# Shaping a minibinder against 8-oxo-dGTP diphosphatase

The target is 8-oxo-dGTP diphosphatase from Thermoactinomycetaceae.

Target sequence: MKKITFDQTIREKDISFVVIVCRHSGKWLFCKHKDRNTYESPGGRREENENIWQTAHRELYEESGAIDYDLKMISPYRMDEKCGMLFYADVKKFAVLPDSEIDSVHFFDEIPKELTYPEVQHELVERIKEEIKFDVKGL

Starting binder sequence: GLEELRRQVAALSARVDRLMAARSGEPDADYDRLPNYMPLLPIYGGDPAVVEAVLEVANETVARLEARQ

This is the structural model for those sequences.
Amino acid sequence: MKKITFDQTIREKDISFVVIVCRHSGKWLFCKHKDRNTYESPGGRREENENIWQTAHRELYEESGAIDYDLKMISPYRMDEKCGMLFYADVKKFAVLPDSEIDSVHFFDEIPKELTYPEVQHELVERIKEEIKFDVKGL
Amino acid sequence: GLEELRRQVAALSARVDRLMAARSGEPDADYDRLPNYMPLLPIYGGDPAVVEAVLEVANETVARLEARQ
């Protein structure tokens, strides 16, 4: 069972990938990879010379077509030997989905069962649910 | 064409810089989205239709902010 640990002390230089948990119009947004029958959040590896914001913007566009959104950096986390950065996006508008490894984008009222990494994805979504509740109350 | 789009991107970039420099500390969703538009324009690079779509959204957001400056 994969376990993740959120850890604010992780330094940016040690972060090698991003995951963007997304909503649109009150639904959860997930990508379906062309080669899989499972769903996952937009995300991917950091490229050379990117800061983590640049990685998040690039992966969000490449894997969902999003062009207008709120984007919030939530928390770095450890997964096995790697460190990732969790982002939250509330997407307002999409362009045509660019050609990539992503077949299609799907919208769910509830998190789907067919997730690529179910335990990790559920922990990430639960962390975002905490942020959404706080943002509504406090802002 | 492309020369017009490049001119529009440059003009938008200048407006965004001025707005960001003038930003107060108050929460504002339009200000929060402003940094998202410009870093992505090079990523969209080869598709003028996508650049036009981003410019349209960004110009609307910028115009709202300028109107309440």

All structures and outcomes here come from computation, and none has been measured in an experiment.

## Helices 2 and 3 against the target's strands

What does p.Asn36Met do in the binder's helix 2?

Result: The mutant is predicted to bind much more weakly than the starting design, which remains the incumbent. Asn36 rests against the target's His57 and Tyr69 and hydrogen-bonds to the Tyr69 backbone. Methionine has no amide to make that bond, a likely reason that no reliable binding arrangement emerges.

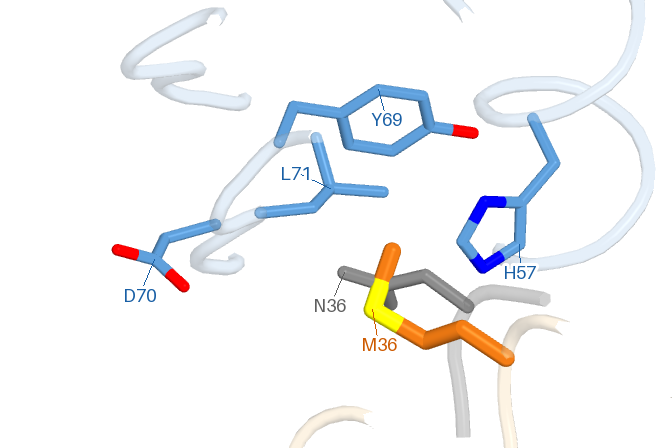
The binder's p.Asn36Met near target His57 and Tyr69, with the old side chain gray, the new one orange and target residues blue. Throughout, dashed lines are the polar contacts of just the one model drawn; some don't hold up in repeat predictions, and the text doesn't count them.

How does p.Ala53Pro fare in helix 3?

Result: Predicted binding is far weaker, and the complex cannot be modelled with confidence. Ala53 only grazes the target's Ile67, so lost contact explains little. Proline lacks a backbone amide hydrogen and probably distorts the helix.

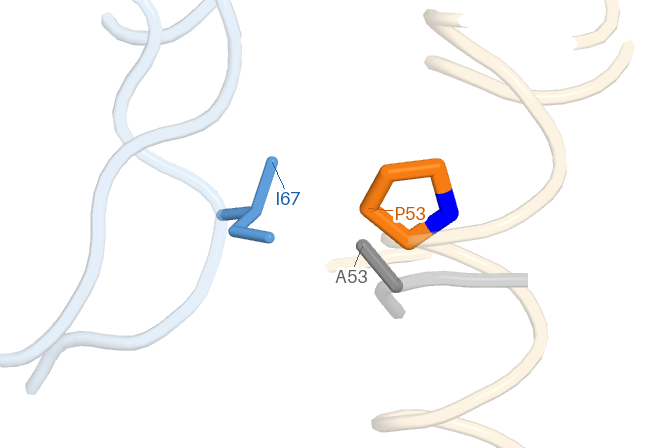
The change p.Ala53Pro beside target Ile67.

What follows from p.Val57Asp, one turn along the same helix?

Result: This mutant is expected to bind much more weakly, with no dependable placement on the target. The binder's Val57 lies against target Asp68 and Lys93. Aspartate might pair with the lysine, but it also replaces nonpolar packing with a negative charge beside Asp68, which may be the greater effect.

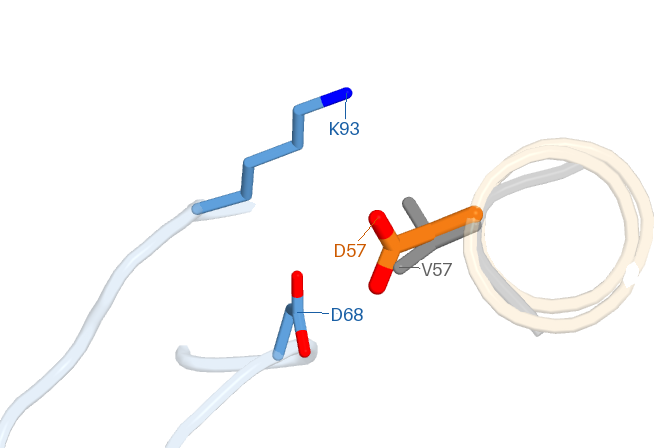
The change p.Val57Asp, laid onto the earlier design's pose, with target Asp68 and Lys93.

## Along helix 2 and the adjoining loop

What happens with p.Ala29Pro + p.Tyr44Phe + p.Gly45Ala?

Result: Together they are predicted to bind far more weakly, leaving the binder's position uncertain. In the incumbent, Ala29 brushes the target's Asp70, Tyr44 leans on its Tyr61, and Gly45, in a loop, has no lasting contact. The mutant puts proline in a helix, removes a hydroxyl and stiffens the loop, and these effects cannot be separated.

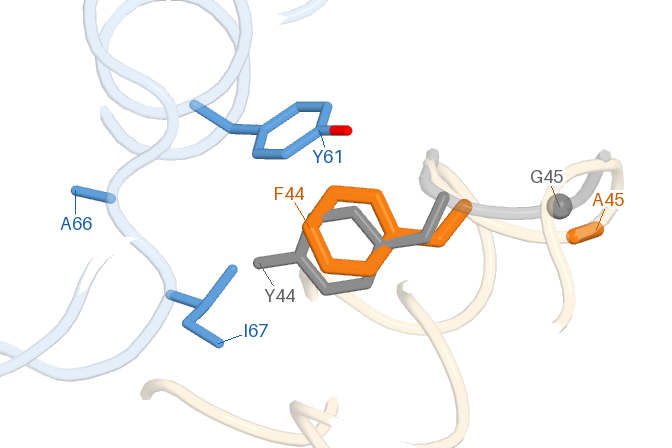
The changes p.Tyr44Phe and p.Gly45Ala near target Tyr61, Ala66 and Ile67.

How does p.Asn36His compare with the incumbent?

Result: Much weaker binding is predicted, without a trustworthy model of the complex. Histidine can form hydrogen bonds, but its ring is bulkier than an amide and may not fit against the target's His57 and Tyr69 while reaching the backbone.

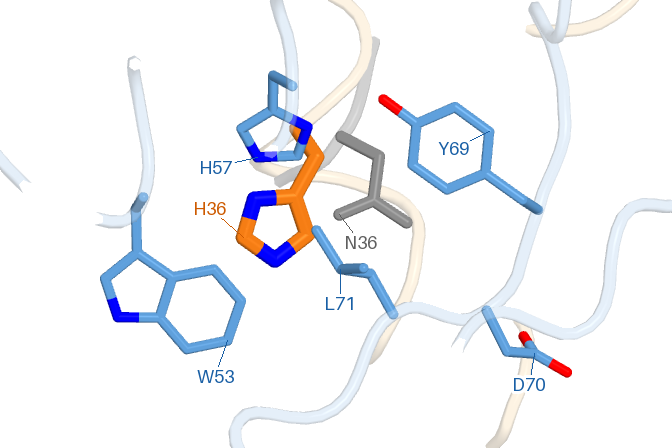
The change p.Asn36His, laid onto the earlier design's pose, near target Trp53, His57 and Tyr69.

And p.Asn36Gln, which keeps the amide?

Result: It too is computed to bind far more weakly and has no convincing placement. Glutamine is longer by one methylene, which plausibly carries its amide past the spot where asparagine meets the backbone of target Tyr69.

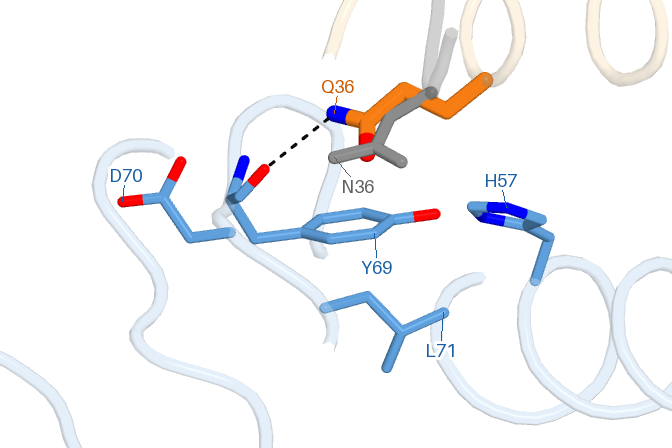
The change p.Asn36Gln near target His57, Tyr69 and Asp70.

What is the effect of p.Pro39Ala, within helix 2?

Result: The mutant is predicted to bind much more tightly and becomes the incumbent. Pro39 had no consistent contact, whereas Ala39 sits against the target's His57. The binder's Leu40 gives up His57 and now lies on Ile67 and Tyr69. The gain may come from the new contact, from a more regular helix without proline, or from both.

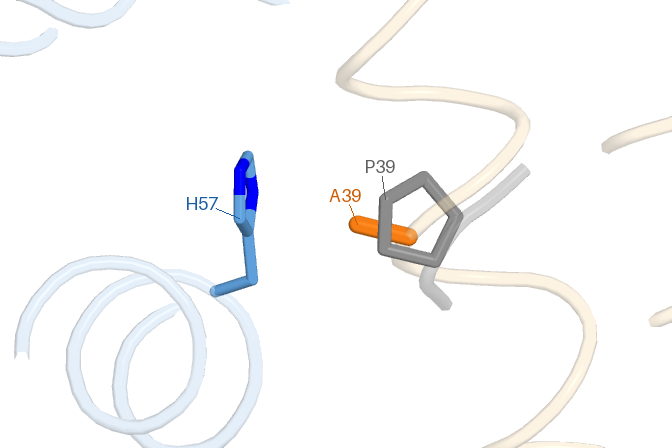
The change p.Pro39Ala beside target His57.

With Ala39 in place, what does p.Ala29His + p.Leu40Tyr + p.Tyr44Ile do?

Result: Binding is predicted to be far weaker, and no credible complex forms in the model. A large side chain replaces Ala29 near target Asp70, a ring replaces Leu40 on Ile67 and Tyr69, and a branched group replaces Tyr44 on Tyr61. This mutant alone cannot show which is responsible.

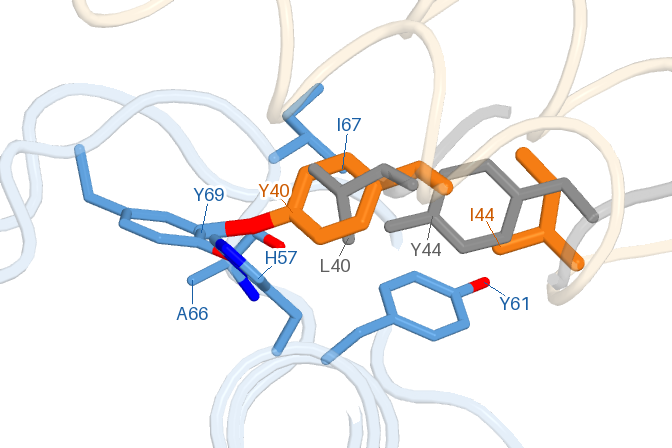
The changes p.Leu40Tyr and p.Tyr44Ile near target His57, Tyr61, Ile67 and Tyr69.

What about p.Leu40Tyr by itself?

Result: Again the mutant is expected to bind much more weakly, with its position unresolved. Leucine fits against the target's Ile67 and Tyr69, where a long, rigid ring probably lacks room. This change would be enough to explain the preceding loss, so that mutant says little about His29 or Ile44.

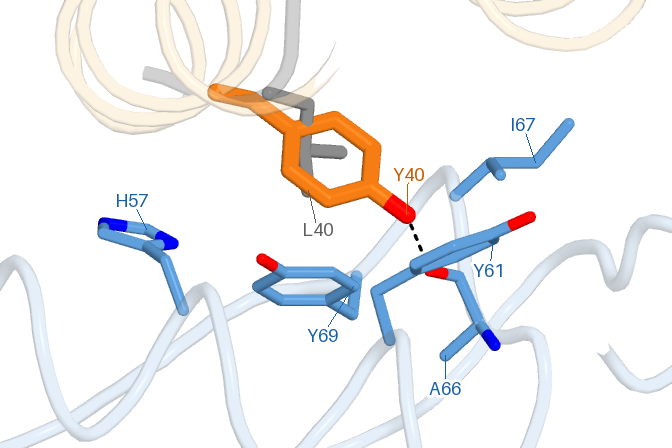
The change p.Leu40Tyr near target His57, Ile67 and Tyr69.

How does a smaller polar residue fare, in p.Asn36Ser?

Result: The prediction is that it binds much more weakly. Serine still touches the target's Tyr69, but both the backbone hydrogen bond and the His57 contact are gone. It seems too short, suggesting that this site depends on reach as well as polarity.

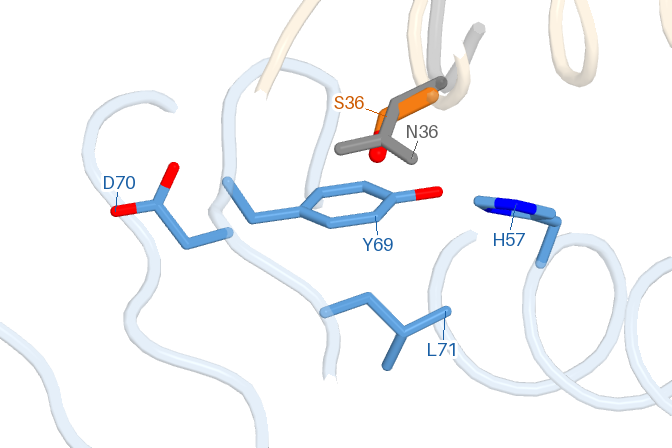
The change p.Asn36Ser near target His57 and Tyr69.

What comes of p.Arg33Ser + p.Ala39Val + p.Leu40Ile?

Result: The combination is modelled as binding far more weakly and yields no reliable arrangement. The incumbent's Arg33 lies on target Tyr69 and forms a salt bridge with Asp70, albeit near the positive Lys92. Serine cannot supply that bridge. Valine and isoleucine also branch close to the backbone, which could disturb the fit of position 39 on His57 and position 40 on Ile67 and Tyr69. None can be singled out.

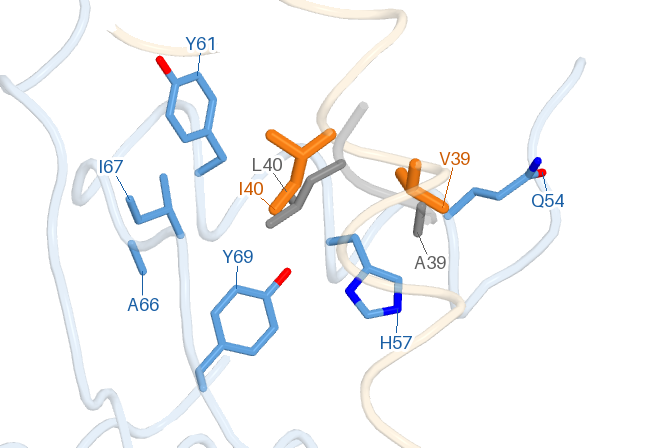
The changes p.Leu40Ile and p.Ala39Val near target His57, Ile67 and Tyr69.

## Around the target's Asp70 and Tyr69, and the binder's outer surface

What does p.Ala29Ser + p.Gly45Ala + p.Ala63Glu bring?

Result: This mutant is predicted to bind more tightly, and all three changes pass into the new incumbent. Ser29 hydrogen-bonds to the target's Asp70, which alanine only skimmed. Positions 45 and 63 make no stable target contact before or after.

Nearby, the binder's Arg33 loses its salt bridge to Asp70 and settles against Lys92, its Asp32 comes close to the like-charged Asp70, and its Leu40 regains His57. The serine's bond is a plausible source of the gain, but it is never tested alone.

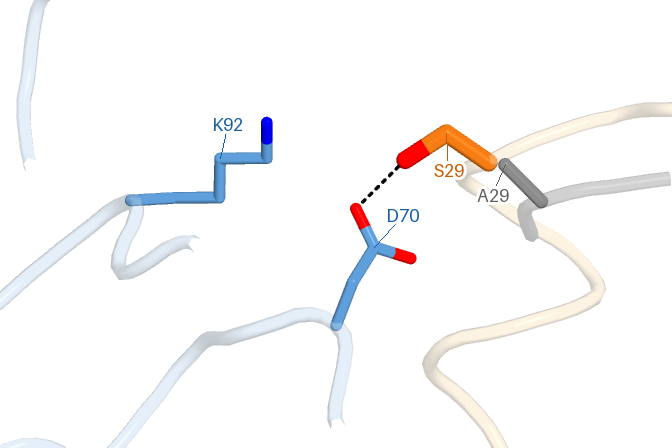
The change p.Ala29Ser with target Asp70 and Lys92.

How does p.Asn36Gln behave in this new background?

Result: Once more the mutant is predicted to bind far more weakly, with no secure placement. Asn36 still lies on target His57 and Tyr69 and bonds to the Tyr69 backbone, and the longer side chain apparently suits this geometry no better than before.

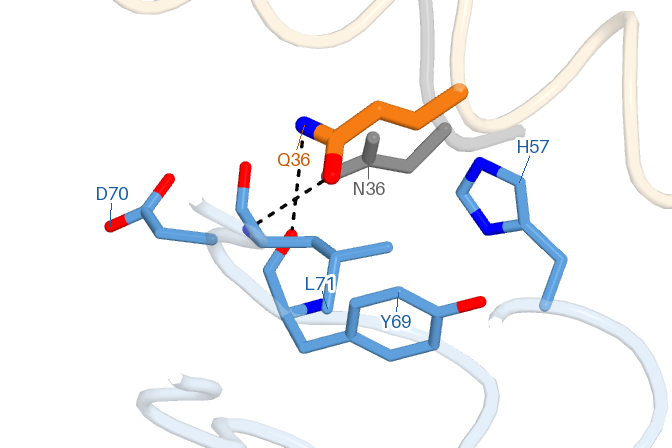
The change p.Asn36Gln near target His57, Tyr69 and Leu71.

What does p.Met20Gln do in helix 1?

Result: Predicted binding is about the same, and the incumbent keeps Met20. Neither side chain has a persistent contact with the target, so making this position more polar seems to matter little to the interface.

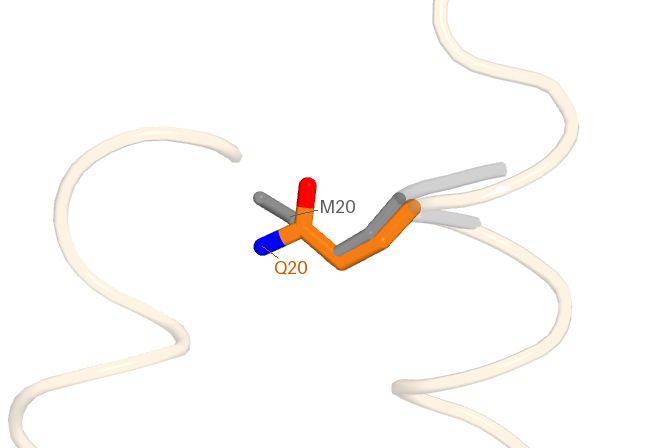
The change p.Met20Gln, with no target residue close enough to be drawn.

## Beside the target's Tyr61 and Ile67

What is the outcome of p.Tyr44Val in helix 2?

Result: The mutant is predicted to bind more tightly and takes over as incumbent. Tyr44 lay against the target's Tyr61 and, in the outgoing incumbent, hydrogen-bonded to the Arg58 backbone. Valine keeps only the Tyr61 contact.

Its neighbors shift as well: the binder's Leu40 moves from target His57 to Tyr61, Ile43 gains His57, and Val50 gains Ala95. Meanwhile binder Val57 leaves Ile67, and Glu60 loses a salt bridge to Lys93. The smaller side chain may let the nonpolar face settle well enough to outweigh the lost polar bonds.

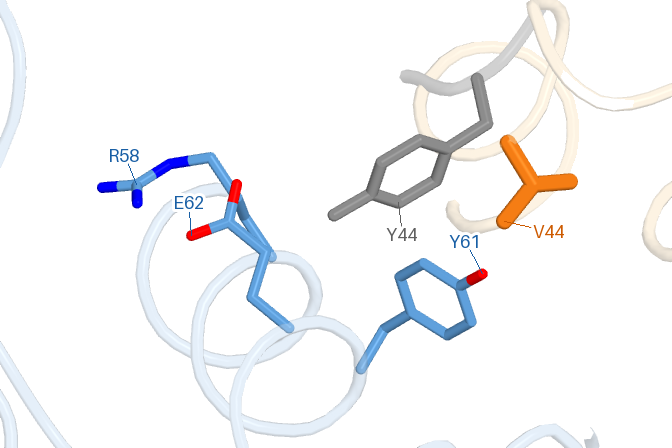
The change p.Tyr44Val near target Arg58, Tyr61 and Glu62.

And p.Val54Ile, in helix 3?

Result: The mutant is expected to bind about as tightly as the incumbent, so Val54 stays. Both side chains rest on the target's Ile67, and the binder's Val57 loses touch with Lys93. The extra carbon appears to be tolerated without adding anything.

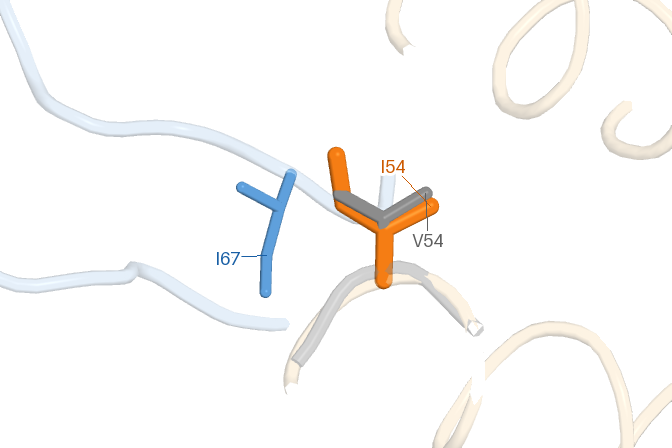
The change p.Val54Ile beside target Ile67.

## What the target asks of a binder

The best design carries p.Ala29Ser + p.Pro39Ala + p.Tyr44Val + p.Gly45Ala + p.Ala63Glu. It is predicted to bind much more tightly than the start, and its interface is modelled with confidence.

Final binder sequence: GLEELRRQVAALSARVDRLMAARSGEPDSDYDRLPNYMALLPIVAGDPAVVEAVLEVANETVERLEARQ

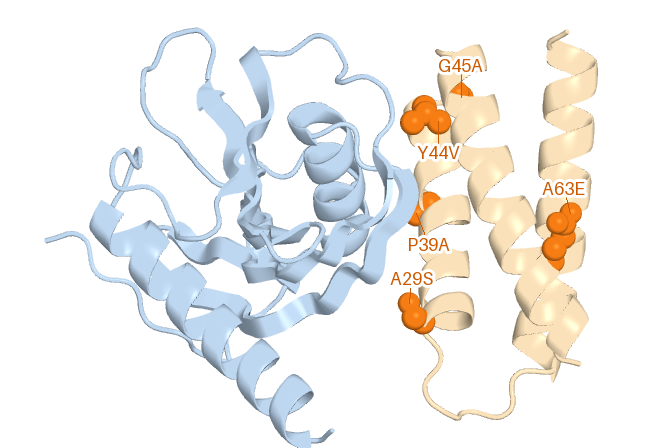
The whole final complex, with the target pale blue, the binder pale orange and side chains that differ from the start as orange spheres.

The predictions favor asparagine at binder position 36, lying on target His57 and Tyr69 and bonding to the Tyr69 backbone. Methionine, histidine, glutamine and serine all fall far short.

Around it they favor compact nonpolar side chains. Binder Ala39 meets target His57, Leu40 covers Tyr61, Ile67 and Tyr69, and Val44 rests on Tyr61. Ile43 on His57 and Arg58, and Val50 on Tyr61 and Ala95, extend this face, though neither is varied. Position 54 accepts valine or isoleucine against Ile67, while Val57 lies on Asp68 and Lys93.

The target's acidic strand is met by polar partners. Binder Ser29 hydrogen-bonds to Asp70 and Tyr37 to Asp68, while Arg33 forms a salt bridge with Asp68 and lies along Tyr69, Asp70 and Lys92. These roles come from the modelled contacts, since none of the three positions is changed on its own.

The predictions argue against proline at helical positions 39 and 53, tyrosine at 40, aspartate at 57, and any of the tested replacements for Asn36.